# Nanobody variants against a Nocardiopsis polyketide cyclase family protein

The target is the polyketide cyclase/dehydrase/lipid transport protein from Nocardiopsis.

Target sequence: MSEQSSAAGAAGAPLSGLGGMLSRVEFIEVSASLDEVACAFRGFPEMVREWSNASGSFEFRIESDDKLVGKIHVHIEEIISGPYSTAIDVFESTWSENPGKVKFIFYLISRRTRWEVASRFDGNDHPLAFRPLQE

Starting nanobody, numbered sequentially rather than by an antibody scheme: DVQLVESGGGLVQAGGSLRLSCAASGFTISNYRTYWGRQAPGKGREWVSGIVRSGFPRAYASSVKGRFTISRDNAKNTLYLQMNNLKPEDTALYYCAKSGDGGDYFLYWGQGTQVTVSS

Backbone model:
Amino acid sequence: MSEQSSAAGAAGAPLSGLGGMLSRVEFIEVSASLDEVACAFRGFPEMVREWSNASGSFEFRIESDDKLVGKIHVHIEEIISGPYSTAIDVFESTWSENPGKVKFIFYLISRRTRWEVASRFDGNDHPLAFRPLQE
Amino acid sequence: DVQLVESGGGLVQAGGSLRLSCAASGFTISNYRTYWGRQAPGKGREWVSGIVRSGFPRAYASSVKGRFTISRDNAKNTLYLQMNNLKPEDTALYYCAKSGDGGDYFLYWGQGTQVTVSS
């Protein structure tokens, strides 16, 4: 039997985590603006292709020499409020099909930028990985 | 007040179709990630499909790919799930969900709409 816990505030009960689910959607959030993140991705040697969307979001193809990681399709979009300004999604046919791809993108950002960065999924109180803003 | 109200569930024969709606109020639906999830009797809640703030990309659980389509009408502030080629294993209570703000950790769910697929 699955159980769900909630914090108050909405007509639909909030759920703490997606812990009873058979899969989860992982993504990355960073403190940098959408334009800053796009600029950084354009400078990555692994970046091979970019697309702009009419909505103002961007997509990139990142190709790693690590065959276990391979090709990564990334979507970035603005976050309206809260401490993070840009969300970074790794997608193929689902966001959770290859968690190694999310880890690789987290690694690139952590090594190449000073931004605060977290990987996480919706419904969890804590990030899966976190690197604070670098001075 | 944030509110999510699902509708469109019902009883349908295997191979049939249903379209679920999730009317959102108290927030602008395109400012948040939104999802469909489902819970079958005796099972944990399963993620089904999601749509990001910008409306692309869209994602599906492997069990529903090619049969279900998530969509959103920003003018109506409404999320949809078109379900085709329904199977008995799709029988569940279907919920829509709204993410919090960036860094906010809670999902907000509606009360759900029942889908029952007979063989």

Nothing here was measured; every structure and every effect on binding is a model's prediction.

1. Provided P57K and R58L are present in CDR2, the binder is predicted to hold the target much more tightly than the starting design does. Binder Pro57 lies against target His75 and Phe91. Lys57 keeps Phe91 and reaches target Asp89, a plausible partner for its positive charge. The binder resettles: its Phe56 trades a backbone hydrogen bond to target His75 for contact with Asn53 and Ser55, and its Ala59 leaves target Trp95. Position 58 makes no lasting contact before or after, so the lysine is the likelier contributor, though neither mutation is tested alone. Both carry forward as the running best.

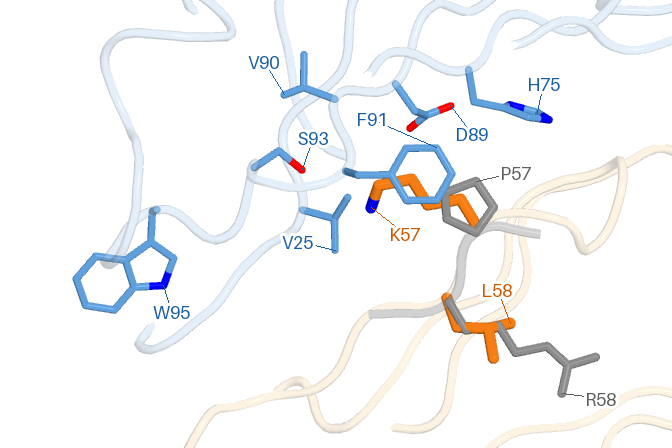
P57K and R58L near target Asp89 and Phe91, with old side chains gray, new ones orange and target residues blue. In every panel, a dashed line is a polar contact in that particular model; some don't hold up in repeat predictions, and the text doesn't count them.

2. According to the prediction, V52K makes the binder far worse at holding the target than the running best. Val52, in CDR2, rests against target Glu77, so a lysine might seem to offer a salt bridge. The model cannot place this variant reliably, however. I suspect the site suits a compact side chain and cannot fit a long, charged one.

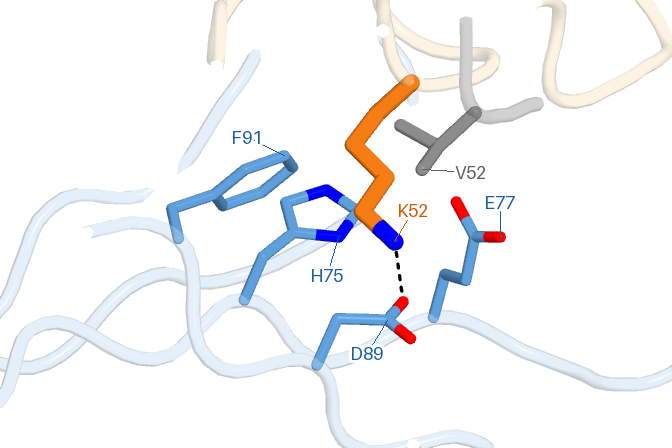
V52K among target His75, Glu77, Asp89 and Phe91.

3. The status of D104G is a large drop in predicted affinity from the running best. Asp104, in CDR3, hydrogen-bonds to target Arg120 through its backbone. Glycine could in principle do the same, yet no dependable complex emerges. Perhaps the extra flexibility unsettles the loop, or the negative charge near the arginine matters.

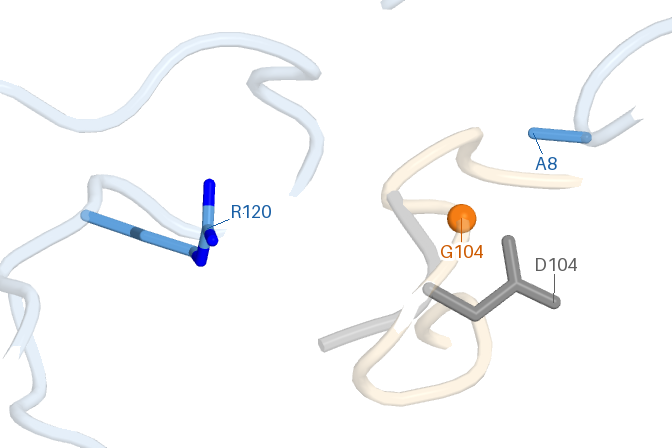
D104G with target Ala8 and Arg120.

4. With S99I and Y105G in CDR3, the binder's hold is expected to loosen sharply. Binder Ser99 only grazes target Asp122, whereas Tyr105 lies across target Arg120 and the stretch from Asn124 to Pro127, pairing its backbone with that of Gly123. The variant has no trustworthy placement. Removing so broad an aromatic contact is the obvious suspect, but a bulkier, nonpolar residue beside the target's aspartate could also hurt.

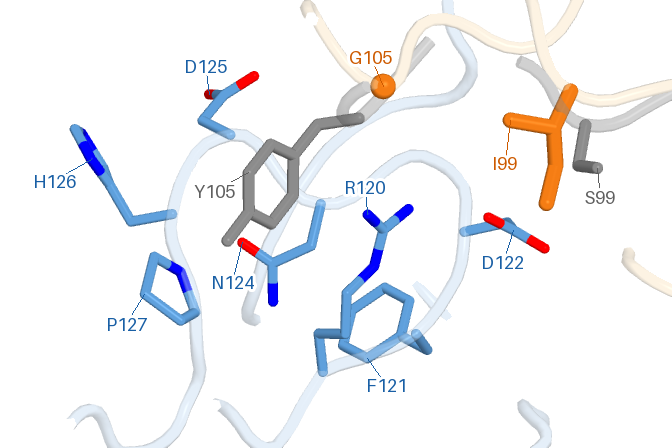
S99I and Y105G, laid onto the earlier design's pose, near target Arg120, Asp122 and Asn124.

5. The model has V52D with G102I making the binder much worse at holding the target, and it leaves the binding geometry uncertain. The first mutation puts an acid where binder Val52 meets target Glu77, inviting repulsion. The second puts a branched side chain on CDR3 Gly102, whose main chain hydrogen-bonds to that of target Ser81. Either could account for the loss.

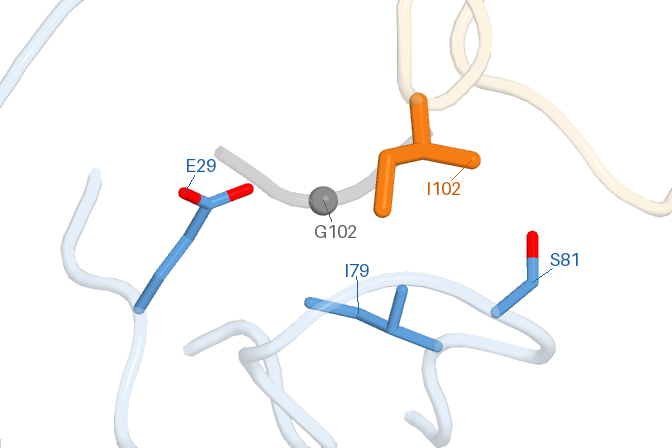
G102I, superposed on the earlier design's pose, with target Glu29, Ile79 and Ser81.

6. For Y35L with F106V, computed affinity is diminished versus the running best. Tyr35, in CDR1, both touches and hydrogen-bonds to target Asp122; leucine keeps the touch but has no hydroxyl to donate. In CDR3, Phe106 sits on target Pro14, while the smaller valine meets Gly12 instead. Binder Tyr105 also loses target Asp125. New hydrogen bonds from binder Trp47 and Ser99 to target Ser23 and Asp122, respectively, apparently do not compensate.

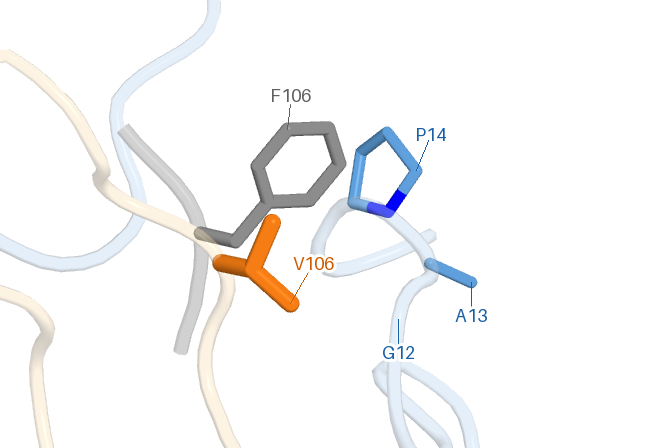
F106V beside target Gly12, Ala13 and Pro14.

7. Once G103A is present, the modelled hold on the target loosens greatly. Binder Gly103 makes a backbone hydrogen bond to target Glu29, and with alanine there the model finds no convincing arrangement. Since only a methyl group is added, I infer that this part of CDR3 is either tightly confined or needs backbone angles that favor glycine.

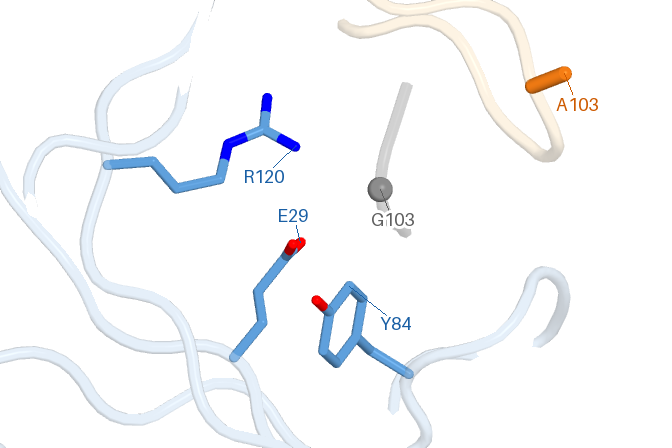
G103A, laid onto the earlier design's pose, near target Glu29, Tyr84 and Arg120.

8. By the prediction, G103E with F106Y leaves the binder far worse at holding the target. Binder Tyr106 preserves the contact with target Pro14, but Glu103 merely brushes target Ser81 and Gly82. The binder moves, its Asp101 and Gly102 losing their contacts with target Ser81 and its Asp104 the bond to Arg120, although its Tyr105 gains a hydrogen bond to target Glu29. Given G103A, replacing the glycine is the more probable cause.

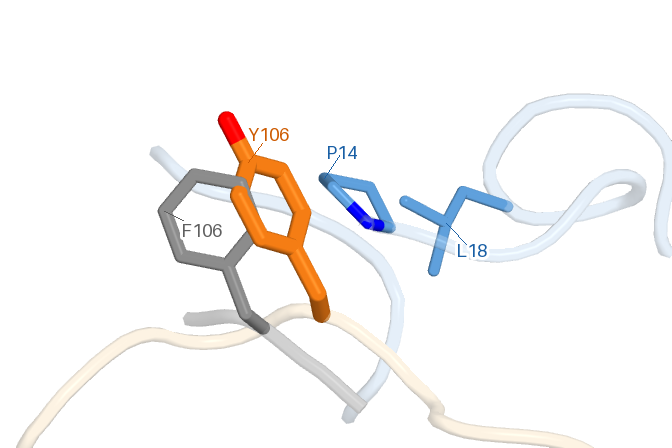
F106Y with target Pro14 and Leu18.

9. The status of G102L is predicted affinity far below that of the running best. Here binder Gly102 is replaced on its own, and the complex cannot be modelled with confidence. Its main-chain bond to target Ser81 requires a close approach, which a bulky side chain probably obstructs. That reading also fits the variant containing G102I.

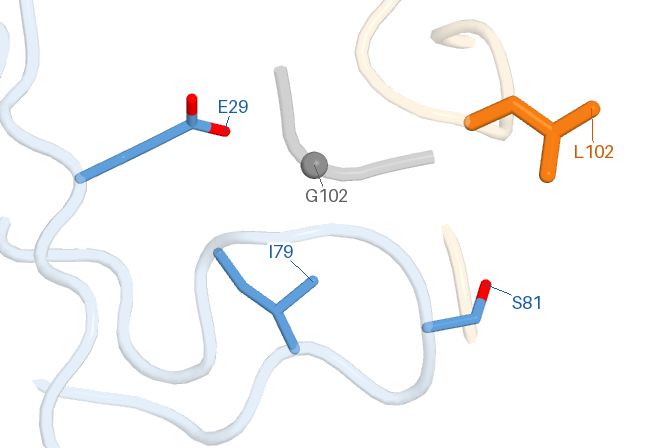
G102L, superposed on the earlier design's pose, beside target Glu29, Ile79 and Ser81.

10. Provided F106K is present, the binder's hold is predicted to tighten. Binder Lys106 still lies against target Pro14, presumably through its aliphatic stem, so that contact needs no ring. The differences appear elsewhere. Binder Arg33 switches its salt bridge from target Asp89 to Glu29, binder Gly102 gains a backbone hydrogen bond to target Ser81, and binder Tyr105 reaches target Phe27. Contacts with target Ile79 and Ile80 are lost. The benefit may therefore be indirect, and F106K joins the running best.

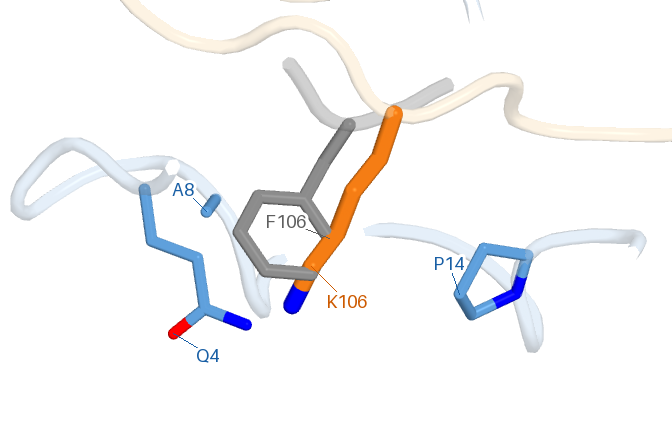
F106K with target Gln4, Ala8 and Pro14.

11. According to the model, R53D with Y105M makes the binder far worse at holding the target. Arg53, in CDR2, engages target Glu77 through packing, a backbone hydrogen bond and a salt bridge, so aspartate would turn attraction into repulsion. Binder Tyr105 now lies against target Phe27, Glu29 and Arg120 and hydrogen-bonds to Glu29; methionine has neither its ring nor its hydroxyl. No reliable structure results, and both mutations are plausible culprits.

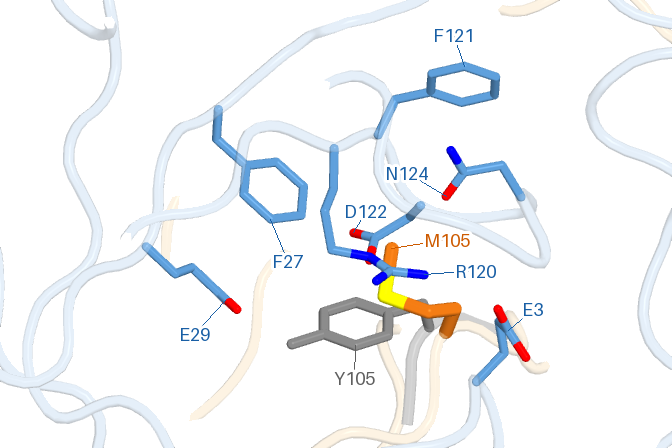
Y105M, laid onto the earlier design's pose, among target Phe27, Glu29 and Arg120.

12. For S54G, predicted affinity is diminished relative to the running best. Ser54, in CDR2, hydrogen-bonds to target His75 and, through its backbone, to Glu77. Glycine keeps only a glancing contact with Glu77. As the binder shifts, its Trp47, Val52 and Phe56 find new contacts, but its Lys57 leaves target Asp89. The small hydroxyl seems to help keep CDR2 in register on this strand.

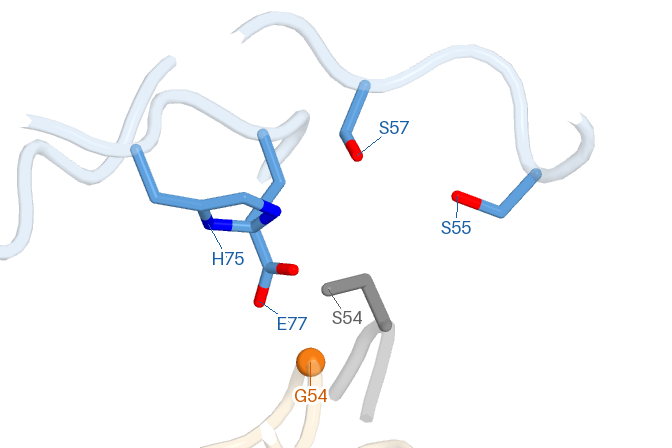
S54G near target Ser55, Ser57, His75 and Glu77.

13. With Y105S and K106Y present, the hold is expected to loosen. Binder Ser105 keeps the main-chain bond to target Gly123 but gives up Phe27, Glu29 and Arg120, while binder Tyr106 still meets target Pro14. The binder repositions, regaining target Ile79 and Ile80 but losing the salt bridge from its Arg33 to target Glu29. This partly undoes the rearrangement seen with F106K, so both mutations may contribute.

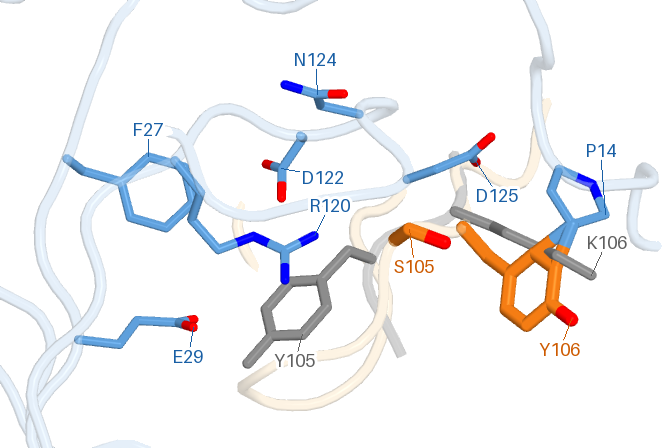
Y105S and K106Y with target Pro14, Phe27, Glu29 and Arg120.

14. The prediction is that F56M with K57R makes the binder worse at holding the target. In the running best, Lys57 touches target Asp89 and Phe91 and hydrogen-bonds to Ser93 and the backbone of Val90. Arginine retains only Phe91, which suggests that the shape of the charged group matters. Binder Met56 keeps target Asn53 and swaps Ser55 for His75. The binder also shifts, losing a bond from its Gly102 to target Ser81, and neither mutation can be blamed alone.

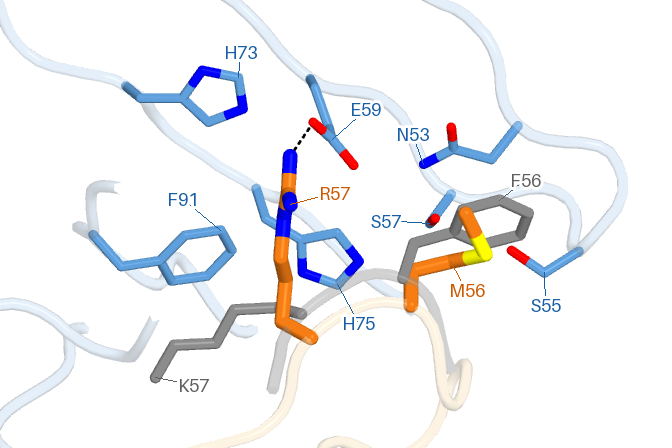
F56M and K57R near target Asn53, Ser55, His75 and Phe91.

15. The status of Y105A with Y108M is computed affinity greatly diminished versus the running best. Binder Ala105 keeps the backbone bond to target Gly123 and touches Asn124, but loses Phe27, Glu29 and Arg120. Binder Tyr108 only skims the target's N-terminal loop, and methionine makes no persistent contact there. The binder shifts and its Arg33 loses target Glu29. New CDR3 hydrogen bonds to target Ser81 and Glu29 appear to be a poor substitute.

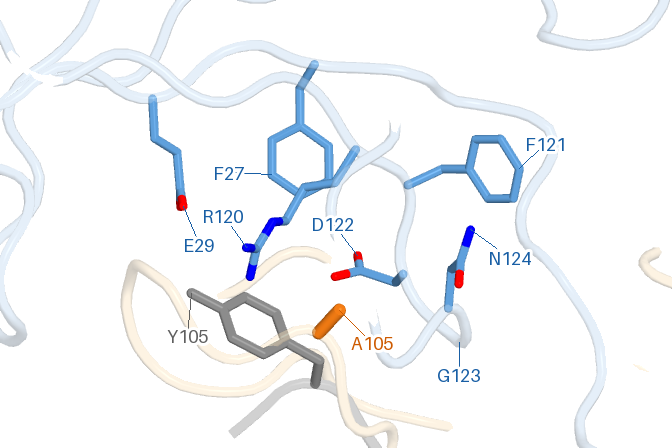
Y105A among target Phe27, Glu29, Arg120, Gly123 and Asn124.

16. Provided D101M and Y105S are present, the predicted hold loosens greatly. Binder Met101 makes fuller contact with target Ser81 than the aspartate does, but in the shifted complex binder Gly102 loses a hydrogen bond to that serine. Binder Ser105 bonds to the backbone of target Gly123 and Asn124 while again forfeiting the tyrosine's side-chain contacts. The loss is larger than with Y105S and K106Y, and the contacts do not clearly explain why.

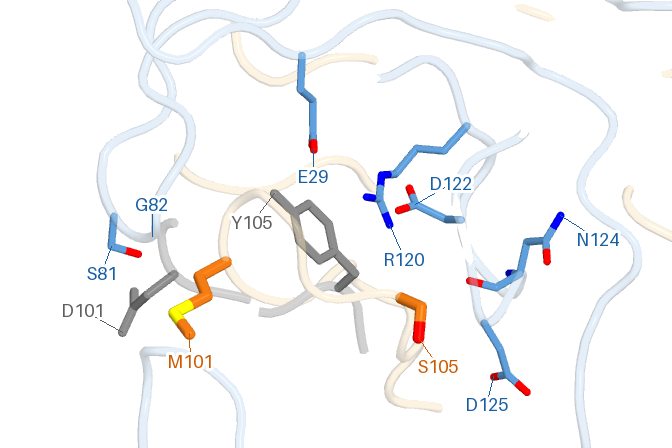
D101M and Y105S with target Glu29, Ser81, Arg120 and Asn124.

17. According to the prediction, R33L with G103S makes the binder much worse at holding the target. Arg33, in CDR1, rests on target Phe27 and forms salt bridges with Glu29 and Asp122, which leucine cannot do. Binder Gly103 now only grazes target Pro83, but the earlier variants that replace it also fare badly. The model cannot settle on a placement, and either mutation could be responsible.

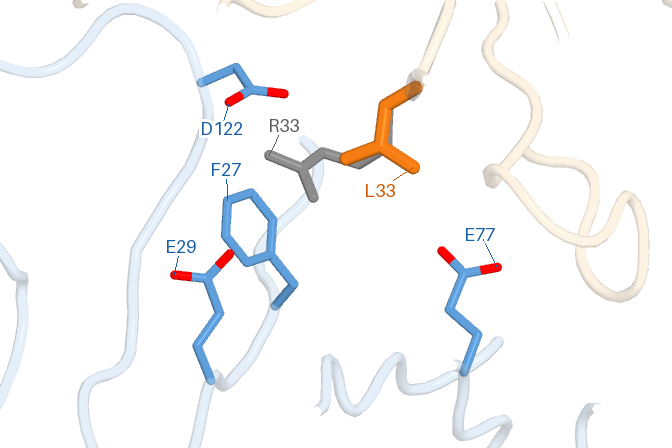
R33L, laid onto the earlier design's pose, near target Phe27, Glu29, Glu77 and Asp122.

The best design overall is variant 10, which carries P57K, R58L and F106K. Its interface is confidently modelled, and it is predicted to bind far better than the start.

Final sequence: DVQLVESGGGLVQAGGSLRLSCAASGFTISNYRTYWGRQAPGKGREWVSGIVRSGFKLAYASSVKGRFTISRDNAKNTLYLQMNNLKPEDTALYYCAKSGDGGDYKLYWGQGTQVTVSS

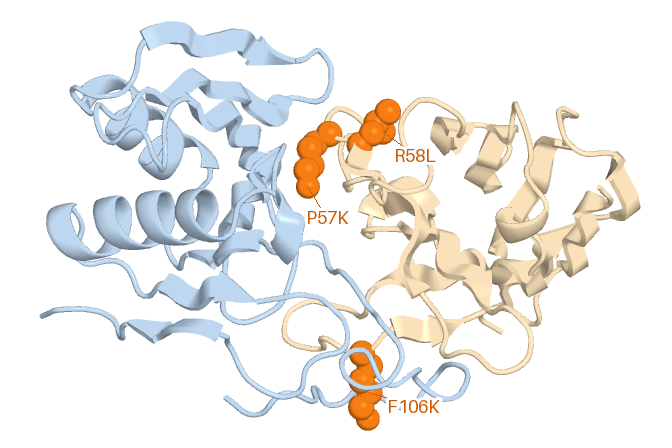
The whole final complex, with the target pale blue, the binder pale orange and side chains that differ from the start as orange spheres.

The predictions favor a binder that meets this target's acidic residues with well-placed positive charges: Arg33 for target Glu29 and Asp122, Arg53 for Glu77, and Lys57 beside Asp89 and Phe91. They favor a compact Val52 and the hydroxyl of Ser54 against target His75 and Glu77, and probably the hydroxyl of Tyr35 at target Asp122. In CDR3, they favor glycines at 102 and 103, aspartate at 104, a tyrosine at 105 spanning target Phe27, Glu29 and Arg120, and lysine over phenylalanine at 106. Binder Leu107 and framework residues Arg45, Trp47, Lys65 and Trp109 also touch the target, though no variant tests them.

The clearest things to avoid, each predicted from a single mutation, are lysine at 52, added bulk at 102 or 103, and glycine at 54 or 104. Replacing Arg33, Tyr35, Arg53, Lys57 or Tyr105 also looks unfavorable, but that evidence comes from paired mutations. It is strongest for Tyr105, since every variant lacking it is predicted to bind more weakly.